An antibody Fv against an FHA domain-containing protein

The surface covered by this antibody Fv centred on a β-strand of an FHA domain-containing protein from a Verrucomicrobiales bacterium, where charged and hydrophobic side chains lay close together. The structures and binding effects described here were predicted by a model, and none is an experimental finding.

Target sequence: MFFLCIYKGKERMIEVERRQIIIGRPSSSLGHPDLNLQPDKNVSRRHARIFLKDGCYWIEDLGSRLGVLVNGLRVKDPRRVTFGDRILIGRTEVRMVSTELQK

Starting design: VH: QVQLVQSGAEVKKPGSSVKVSCRASGGTFSDYAFSWVRQAPGQGLEWMGGIDLEYGTTHYAQKFQGRVTITADASTSTAYMELSSLRSEDTAVYYCARGGADYYTENRYGASSLSYWGQGTLVTVSS VL: AIRMTQSPSSVSASVGDRVTITCRASQSIKIFVAWYQQKPGKAPKLLIYSALLLKSGVPSRFSGSGSGTDFTLTISSLQPEDFATYYCQQAFSYPITFGPGTKVDIK

Predicted structure:
């Protein structure tokens, strides 16, 4: 799966091949997250996770300092997320990118 | 605003060398990758090589390996391409272009699409 | 190095036509293809990157699709300013390689 990450106007496309994706910043005690948002200091070391459940992707806040927004709405409990949703983590916008679309 | 300004046209003799400069403005110079792409008259685009300043790596197309040297000077925000042992078939427009890795994985990073281009530098090799 | 081919080598079309250009990689490049427009005497201009992402300021009549080895650039309604040569480029791995180009002429 690919994630489009936008921070201070810079885009990064990041590939992650996992059923559960830990989103955060690296630390010496916790190691590297699956989706590393390191330039953004507002991102917690273990900020959120995206996981596949019942054929759908879900996002969960892992007790982050600043929380998680999906399309401007705060995530309090795990909620469904899909391609094109605007996920805000720290000051970084994250989107899941589908490679299955034909145009 | 991103701008890439290249040095002026050059006329060179066979067997000599040419060094083309590319001064970049807009953004932080060391965050990007810079490529050199040439185009002979009536021909397509040919990637020669590039320098990725984010990762500190340099890559060359096999055809130019040993003849091309690509460097950068962060203090002047300028990338350079030097091509040695010039031949008449090296007559072309030489472009610098700025990008950055199009993707990252745990163990590697991708090559670059080329978002911004310089105006081109005509290098003519004739006796 | 990853070889890139394009088809057709040229096309003649009328204003308003739908134009489709294809690009094929010699091995999988996933989604990492870019498309460029180049007019005579000018530097190339990036249109599309990562197969489907439109660069800022590029008209919405340009679109891209594909994954793996086969990729398509589409101009939904050709305009007079779309006369140009179009190049694909793989951004999957170094060395960077371009397709040979497709020239689009008005009929």
């Amino acid at each position: 799966m690919f994630f489009l990450c936008i921070y201070k106007g810079k885009e990064r496309m990041i590939e992650v091949e996992r059923r559960q994706i830990i989103i955060g910043r690296p630390s010496s005690s916790l190691g590297h997250p699956d989706l590393n948002l390191q330039p953004d200091k507002n991102v917690s070391r273990r900020h959120a996770r995206i996981f596949l459940k019942d054929g759908c992707y879900w996002i969960e806040d892992l007790g982050s300092r600043l929380g998680v927004l999906v399309n401007g709405l705060r995530v309090k409990d795990p909620r469904r997320v899909t391609f094109g949703d605007r996920i805000l983590i720290g000051r970084t916008e994250v989107r899941m990118v589908s490679t299955e679309l034909q145009k | 605003q991103v701008q890439l300004v290249q040095s002026g046209a050059e006329v060179k003799k066979p067997g000599s060398s040419v060094k083309v400069s590319c001064r970049a403005s807009g953004g932080t110079f060391s965050d990007y990758a810079f490529s050199w792409v040439r185009q002979a008259p009536g021909q397509g685009l040919e990637w020669m090589g590039g320098i990725d300043l984010e990762y500190g790596t340099t890559h060359y197309a096999q055809k130019f390996q040993g003849r091309v040297t690509i460097t950068a000077d962060a203090s002047t925000s300028t990338a350079y391409m030097e091509l040695s042992s010039l031949r008449s078939e090296d007559t072309a427009v030489y472009y610098c272009a700025r990008g950055g890795a199009d993707y990252y994985t745990e163990n590697r990073y991708g090559a670059s699409s080329l978002s911004y281009w310089g105006q081109g530098t005509l290098v003519t090799v004739s006796s | 190095a990853i070889r890139m081919t394009q088809s057709p080598s040229s096309v003649s079309a009328s204003v308003g036509d739908r134009v489709t250009i294809t690009c094929r990689a010699s091995q999988s490049i996933k989604i990492f293809v870019a498309w460029y427009q180049q007019k005579p005497g000018k530097a190339p201009k990036l249109l599309i990157y990562s197969a489907l992402l439109l660069k800022s300021g590029v008209p919405s009549r340009f679109s891209g699709s594909g994954s793996g080895t086969d990729f398509t650039l589409t101009i939904s309604s050709l305009q007079p300013e779309d006369f140009a040569t179009y190049y694909c480029q793989q951004a999957f791995s170094y060395p960077i390689t371009f397709g040979p180009g497709t020239k689009v002429d008005i009929k």

Numbering ran sequentially along each chain. At the start, CDR-H3 lay along the target strand spanning K10 to E15, VH E54 formed a salt bridge with target R12, and CDR-L1 covered target F2.

The first trial, VL V33→L, lowered predicted binding relative to the starting design and was dropped. This CDR-L1 valine had no steady contact with the target, and the mutant could not be placed reliably, so contacts did not explain the loss.

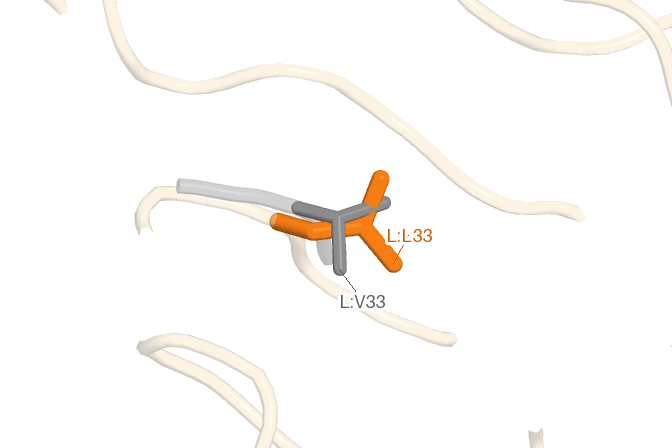
VL V33→L is shown with the old side chain gray and the new one orange; target residues, blue in close-ups, were too distant to draw. Each close-up shows one of several predicted models, with close polar atoms joined by dashes; the text follows the consensus of the predictions, so the two can differ.

Once VH D102→Y and Y104→F were introduced in CDR-H3, the modelled interaction strengthened greatly. The aspartate had only grazed target M13, whereas tyrosine lay against target K10 and formed backbone hydrogen bonds with E11 and M13. VH F104 kept the backbone bonds to target M13 and E15 and extended its packing from R12 to I14. The loop appeared to pair more fully with the strand, though neither mutation could be credited alone. Both were carried forward.

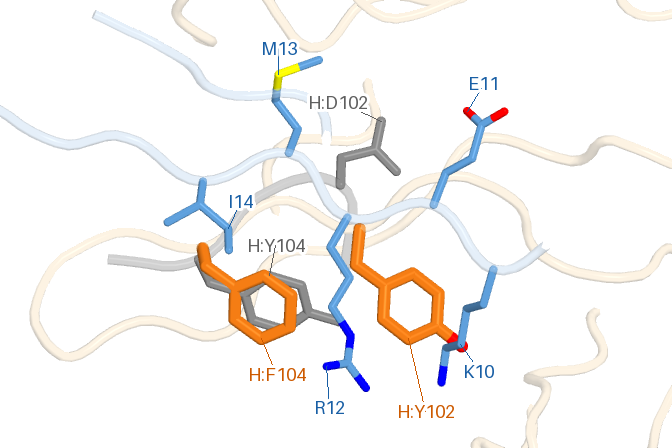
VH D102→Y and Y104→F are shown beside target K10 through I14.

Following VH F104→N, the Fv was predicted to bind far less tightly than the best design so far. Asparagine lost the packing against target R12 and I14 and the backbone bond to E15, keeping only that to M13. A small polar group probably could not replace the broad face of a ring, and phenylalanine stayed.

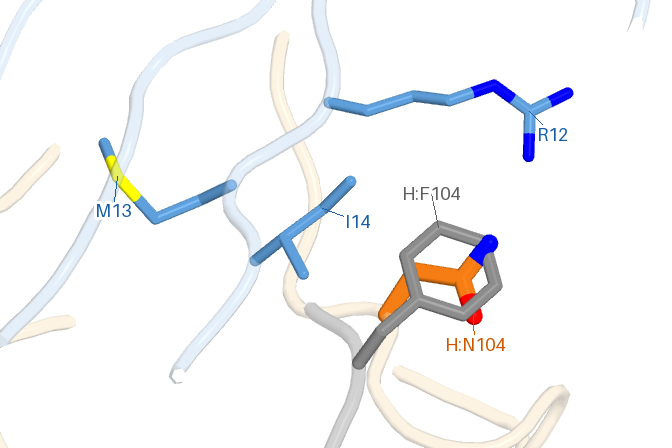
VH F104→N is shown with target R12, M13 and I14.

Against the best design so far, VH A101→V won on predicted binding and was kept. Alanine had scarcely reached target E11, while the larger valine rested against it, plausibly improving the fit. Elsewhere, VH Y32 gained packing against target K10 and VL K30 a salt bridge to target E17, although VL Y49 lost its hydrogen bond to target E11.

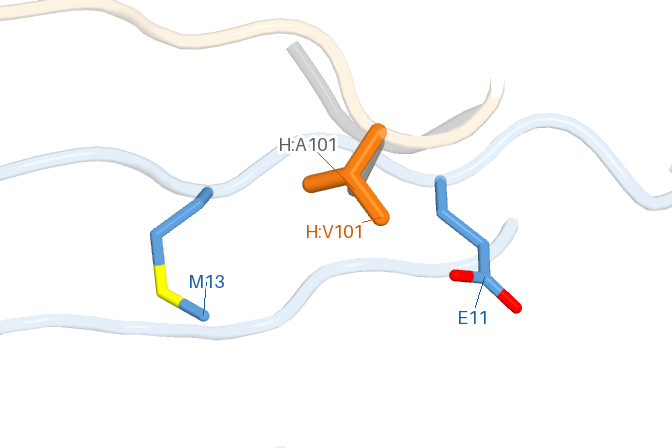
VH A101→V is shown with target E11 and M13.

With VL S50→L, predicted binding went down sharply, and serine was retained. This CDR-L2 residue had just brushed target M13. Leucine may have been too bulky there, but the mutant gave no dependable structure to support that reading.

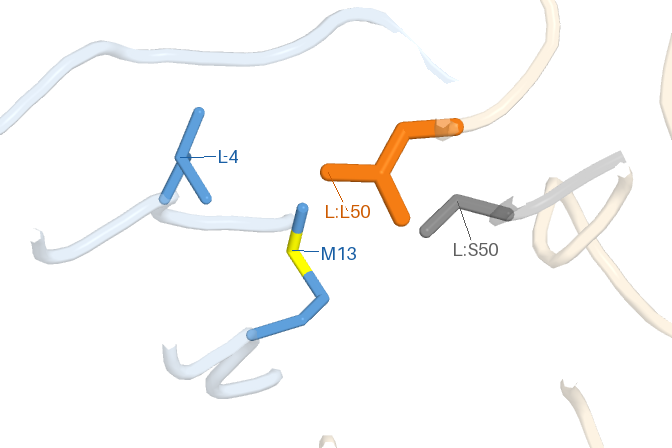
VL S50→L is shown with target L4 and M13.

Once VH Y102→E was made, the computed interaction weakened greatly. Glutamate still lay against target K10 and added a salt bridge to it, while VH V101 gained contact with target R12 and M13. However, the backbone bond to target E11 disappeared, as did the packing of VH Y32 on target K10. A matching charge seemed a poor substitute for tyrosine, which stayed.

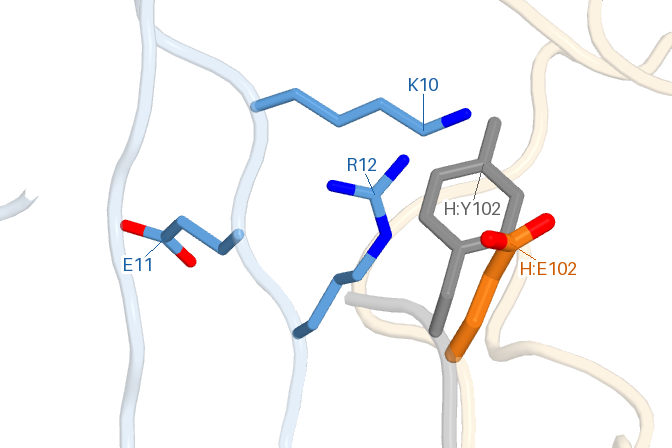
VH Y102→E is shown with target K10, E11 and R12.

Following VH Y102→P, the Fv was expected to hold the target far less tightly. Proline leaned on target R12 instead of K10 and lost the backbone bond to E11, consistent with its lack of an amide hydrogen. Nearby contacts shifted too, with VH Y103 leaving target M13 and bonding to E15. The mutation was discarded.

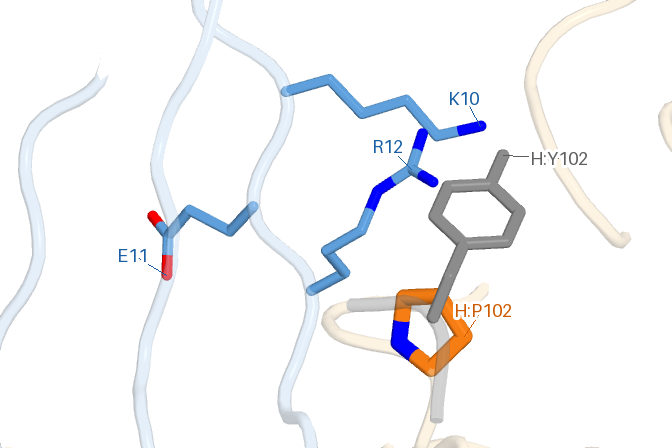
VH Y102→P is shown beside target K10, E11 and R12.

Compared with the best design so far, VH V101→T with E106→G came out ahead in predicted binding, and both were adopted. Threonine, similar to valine in shape, kept the packing against target E11 and added a hydrogen bond to it. Glycine gave up the glutamate's contacts with target V16, E17 and R18, including a salt bridge, but formed a backbone bond with E15. VH N107 also gained a hydrogen bond to target N36. Glycine's flexibility may have let the loop settle, but the trial did not separate the two mutations.

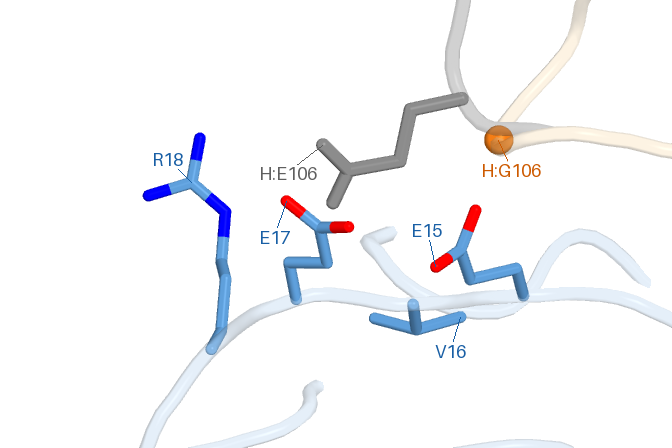
VH E106→G is shown with target E15 through R18.

With VH G100→E and Y102→L, predicted binding fell steeply, and neither was kept. Glutamate, like the glycine before it, made only marginal contact. Leucine packed against target E11 instead of K10 and lost the backbone bond to E11. The hydrogen bonds from VH G106 and N107 also vanished, suggesting a disturbance along the loop.

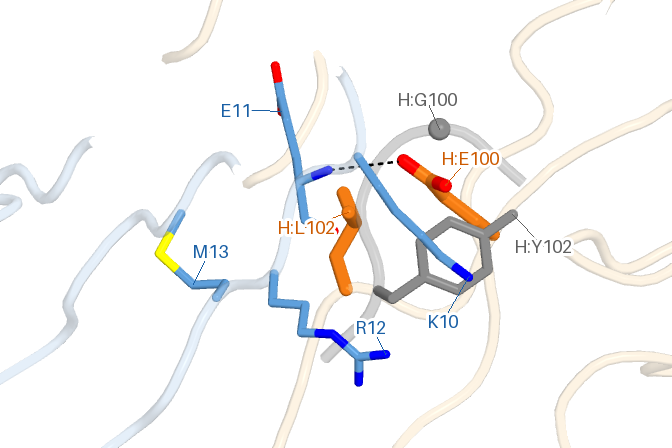
VH G100→E and Y102→L are shown with target K10 through M13.

Once VH T101→V and Y102→E were introduced, the modelled interaction became much weaker, and the pair was set aside. Valine touched target E11, R12 and M13 but lacked threonine's hydrogen bond. Glutamate formed a salt bridge with target K10 and this time kept both backbone bonds, which suggested that backbone pairing alone did not account for tyrosine's advantage.

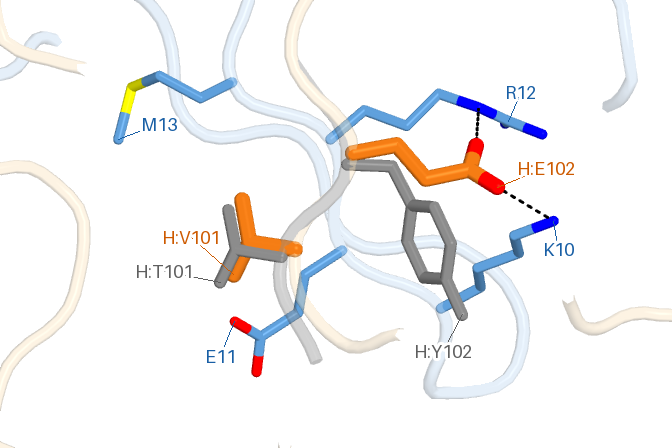
VH T101→V and Y102→E are shown with target K10 through M13.

Following VH G100→K and Y102→W, the Fv was predicted to bind much more loosely. Lysine gained a salt bridge with target E11, which glycine had hardly touched. Tryptophan, however, lay against target R12 and M13 with neither of tyrosine's backbone bonds, and VH G106 and N107 lost their hydrogen bonds. The larger ring may have displaced the loop, although lysine could have contributed. Both were dropped.

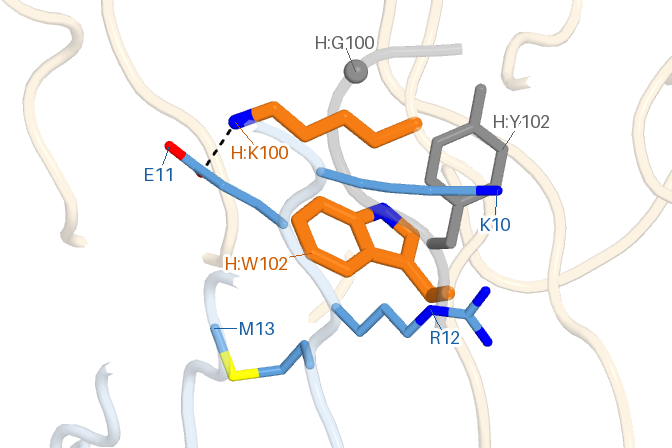
VH G100→K and Y102→W are shown with target K10 through M13.

Against the best design so far, VH T101→I lost heavily on computed binding. Isoleucine still packed against target E11, but its side chain could not form a hydrogen bond. The missing hydroxyl, perhaps together with excess bulk, was the likely cause, and threonine stayed.

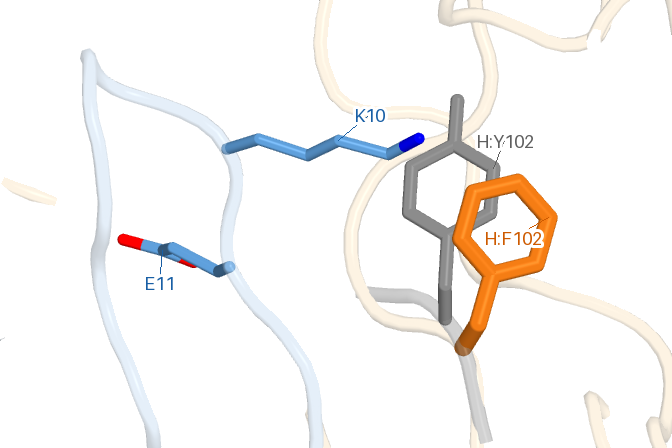
VH Y102→F is shown with target K10 and E11.



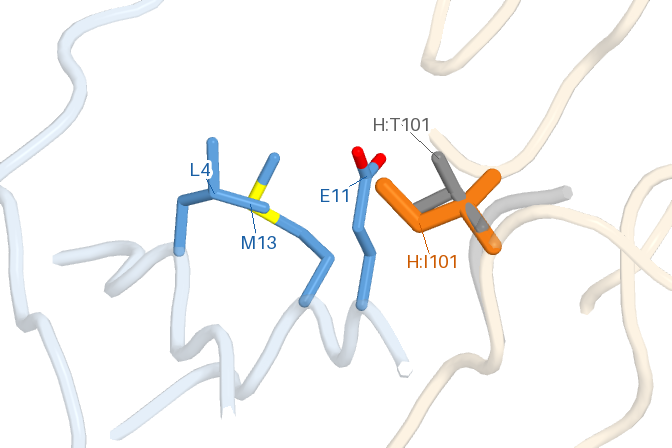
VH T101→I is shown with target L4, E11 and M13.

With VH T105→I, predicted binding stayed about the same, and threonine was retained. Both side chains only skimmed target E15, which probably explained the indifference.

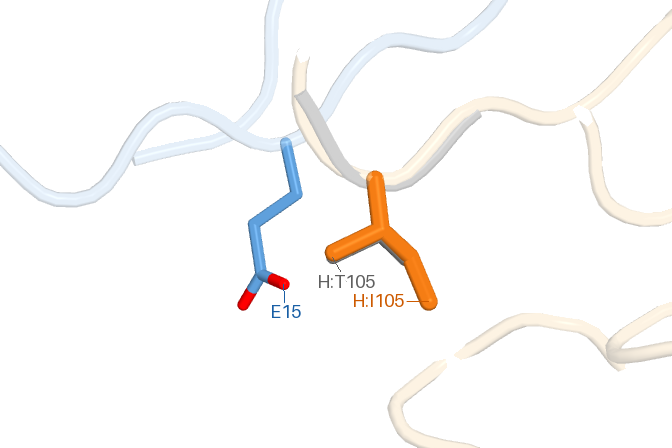
VH T105→I is shown with target E15.

Once VH Y102→D and F104→Y restored the starting residues at those positions, the modelled interaction weakened greatly. No reliable complex emerged, so the fate of the packing and backbone bonds along the target strand was unknown. The result agreed with the earlier gain from the opposite exchange, and the reversal was discarded.

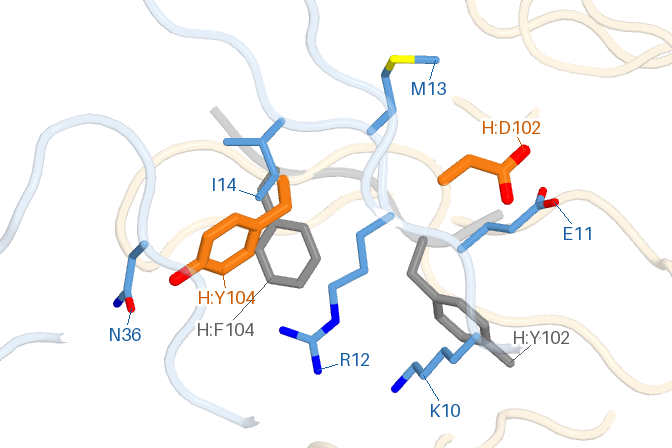
VH Y102→D and F104→Y are shown with target K10 through I14 and N36.

In the trial made just before VH T101→I, the pair VH Y102→F and T105→D had also lost heavily on predicted binding and been dropped. Phenylalanine kept the packing against target K10 but lost the backbone bond to E11, and the hydrogen bonds from VH G106 and N107 disappeared. Aspartate, like threonine, hardly met target E15. Either the missing hydroxyl or an added negative charge near that glutamate could have been responsible.

The best design overall carried VH A101→T, D102→Y, Y104→F and E106→G, and was predicted to bind far better than the starting design, with a confidently modelled interface.

Final design: VH: QVQLVQSGAEVKKPGSSVKVSCRASGGTFSDYAFSWVRQAPGQGLEWMGGIDLEYGTTHYAQKFQGRVTITADASTSTAYMELSSLRSEDTAVYYCARGGTYYFTGNRYGASSLSYWGQGTLVTVSS VL: AIRMTQSPSSVSASVGDRVTITCRASQSIKIFVAWYQQKPGKAPKLLIYSALLLKSGVPSRFSGSGSGTDFTLTISSLQPEDFATYYCQQAFSYPITFGPGTKVDIK

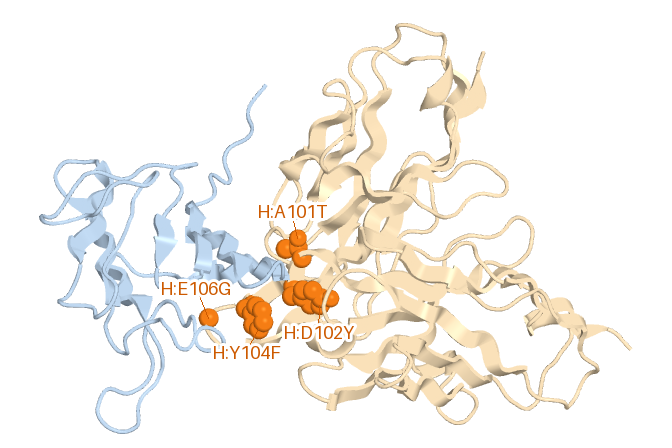
The final complex is shown with the target pale blue, the binder pale orange and the side chains that differ from the start as orange spheres.

The predictions favored a CDR-H3 that paired its backbone with target E11, M13 and E15. They preferred tyrosine at VH 102 against target K10, phenylalanine at VH 104 across target R12 and I14, and a compact hydrogen-bonding threonine at VH 101 beside target E11, accompanied by glycine at VH 106. VH Y103 covered target M13 and CDR-L1 covered target F2, with flanking salt bridges from VH E54 and VL K30, while VH 105 tolerated isoleucine. They disfavored every tested design that replaced VH Y102, even those with a new salt bridge, as well as asparagine at VH 104, isoleucine at VH 101 and leucine at VL 33 or VL 50.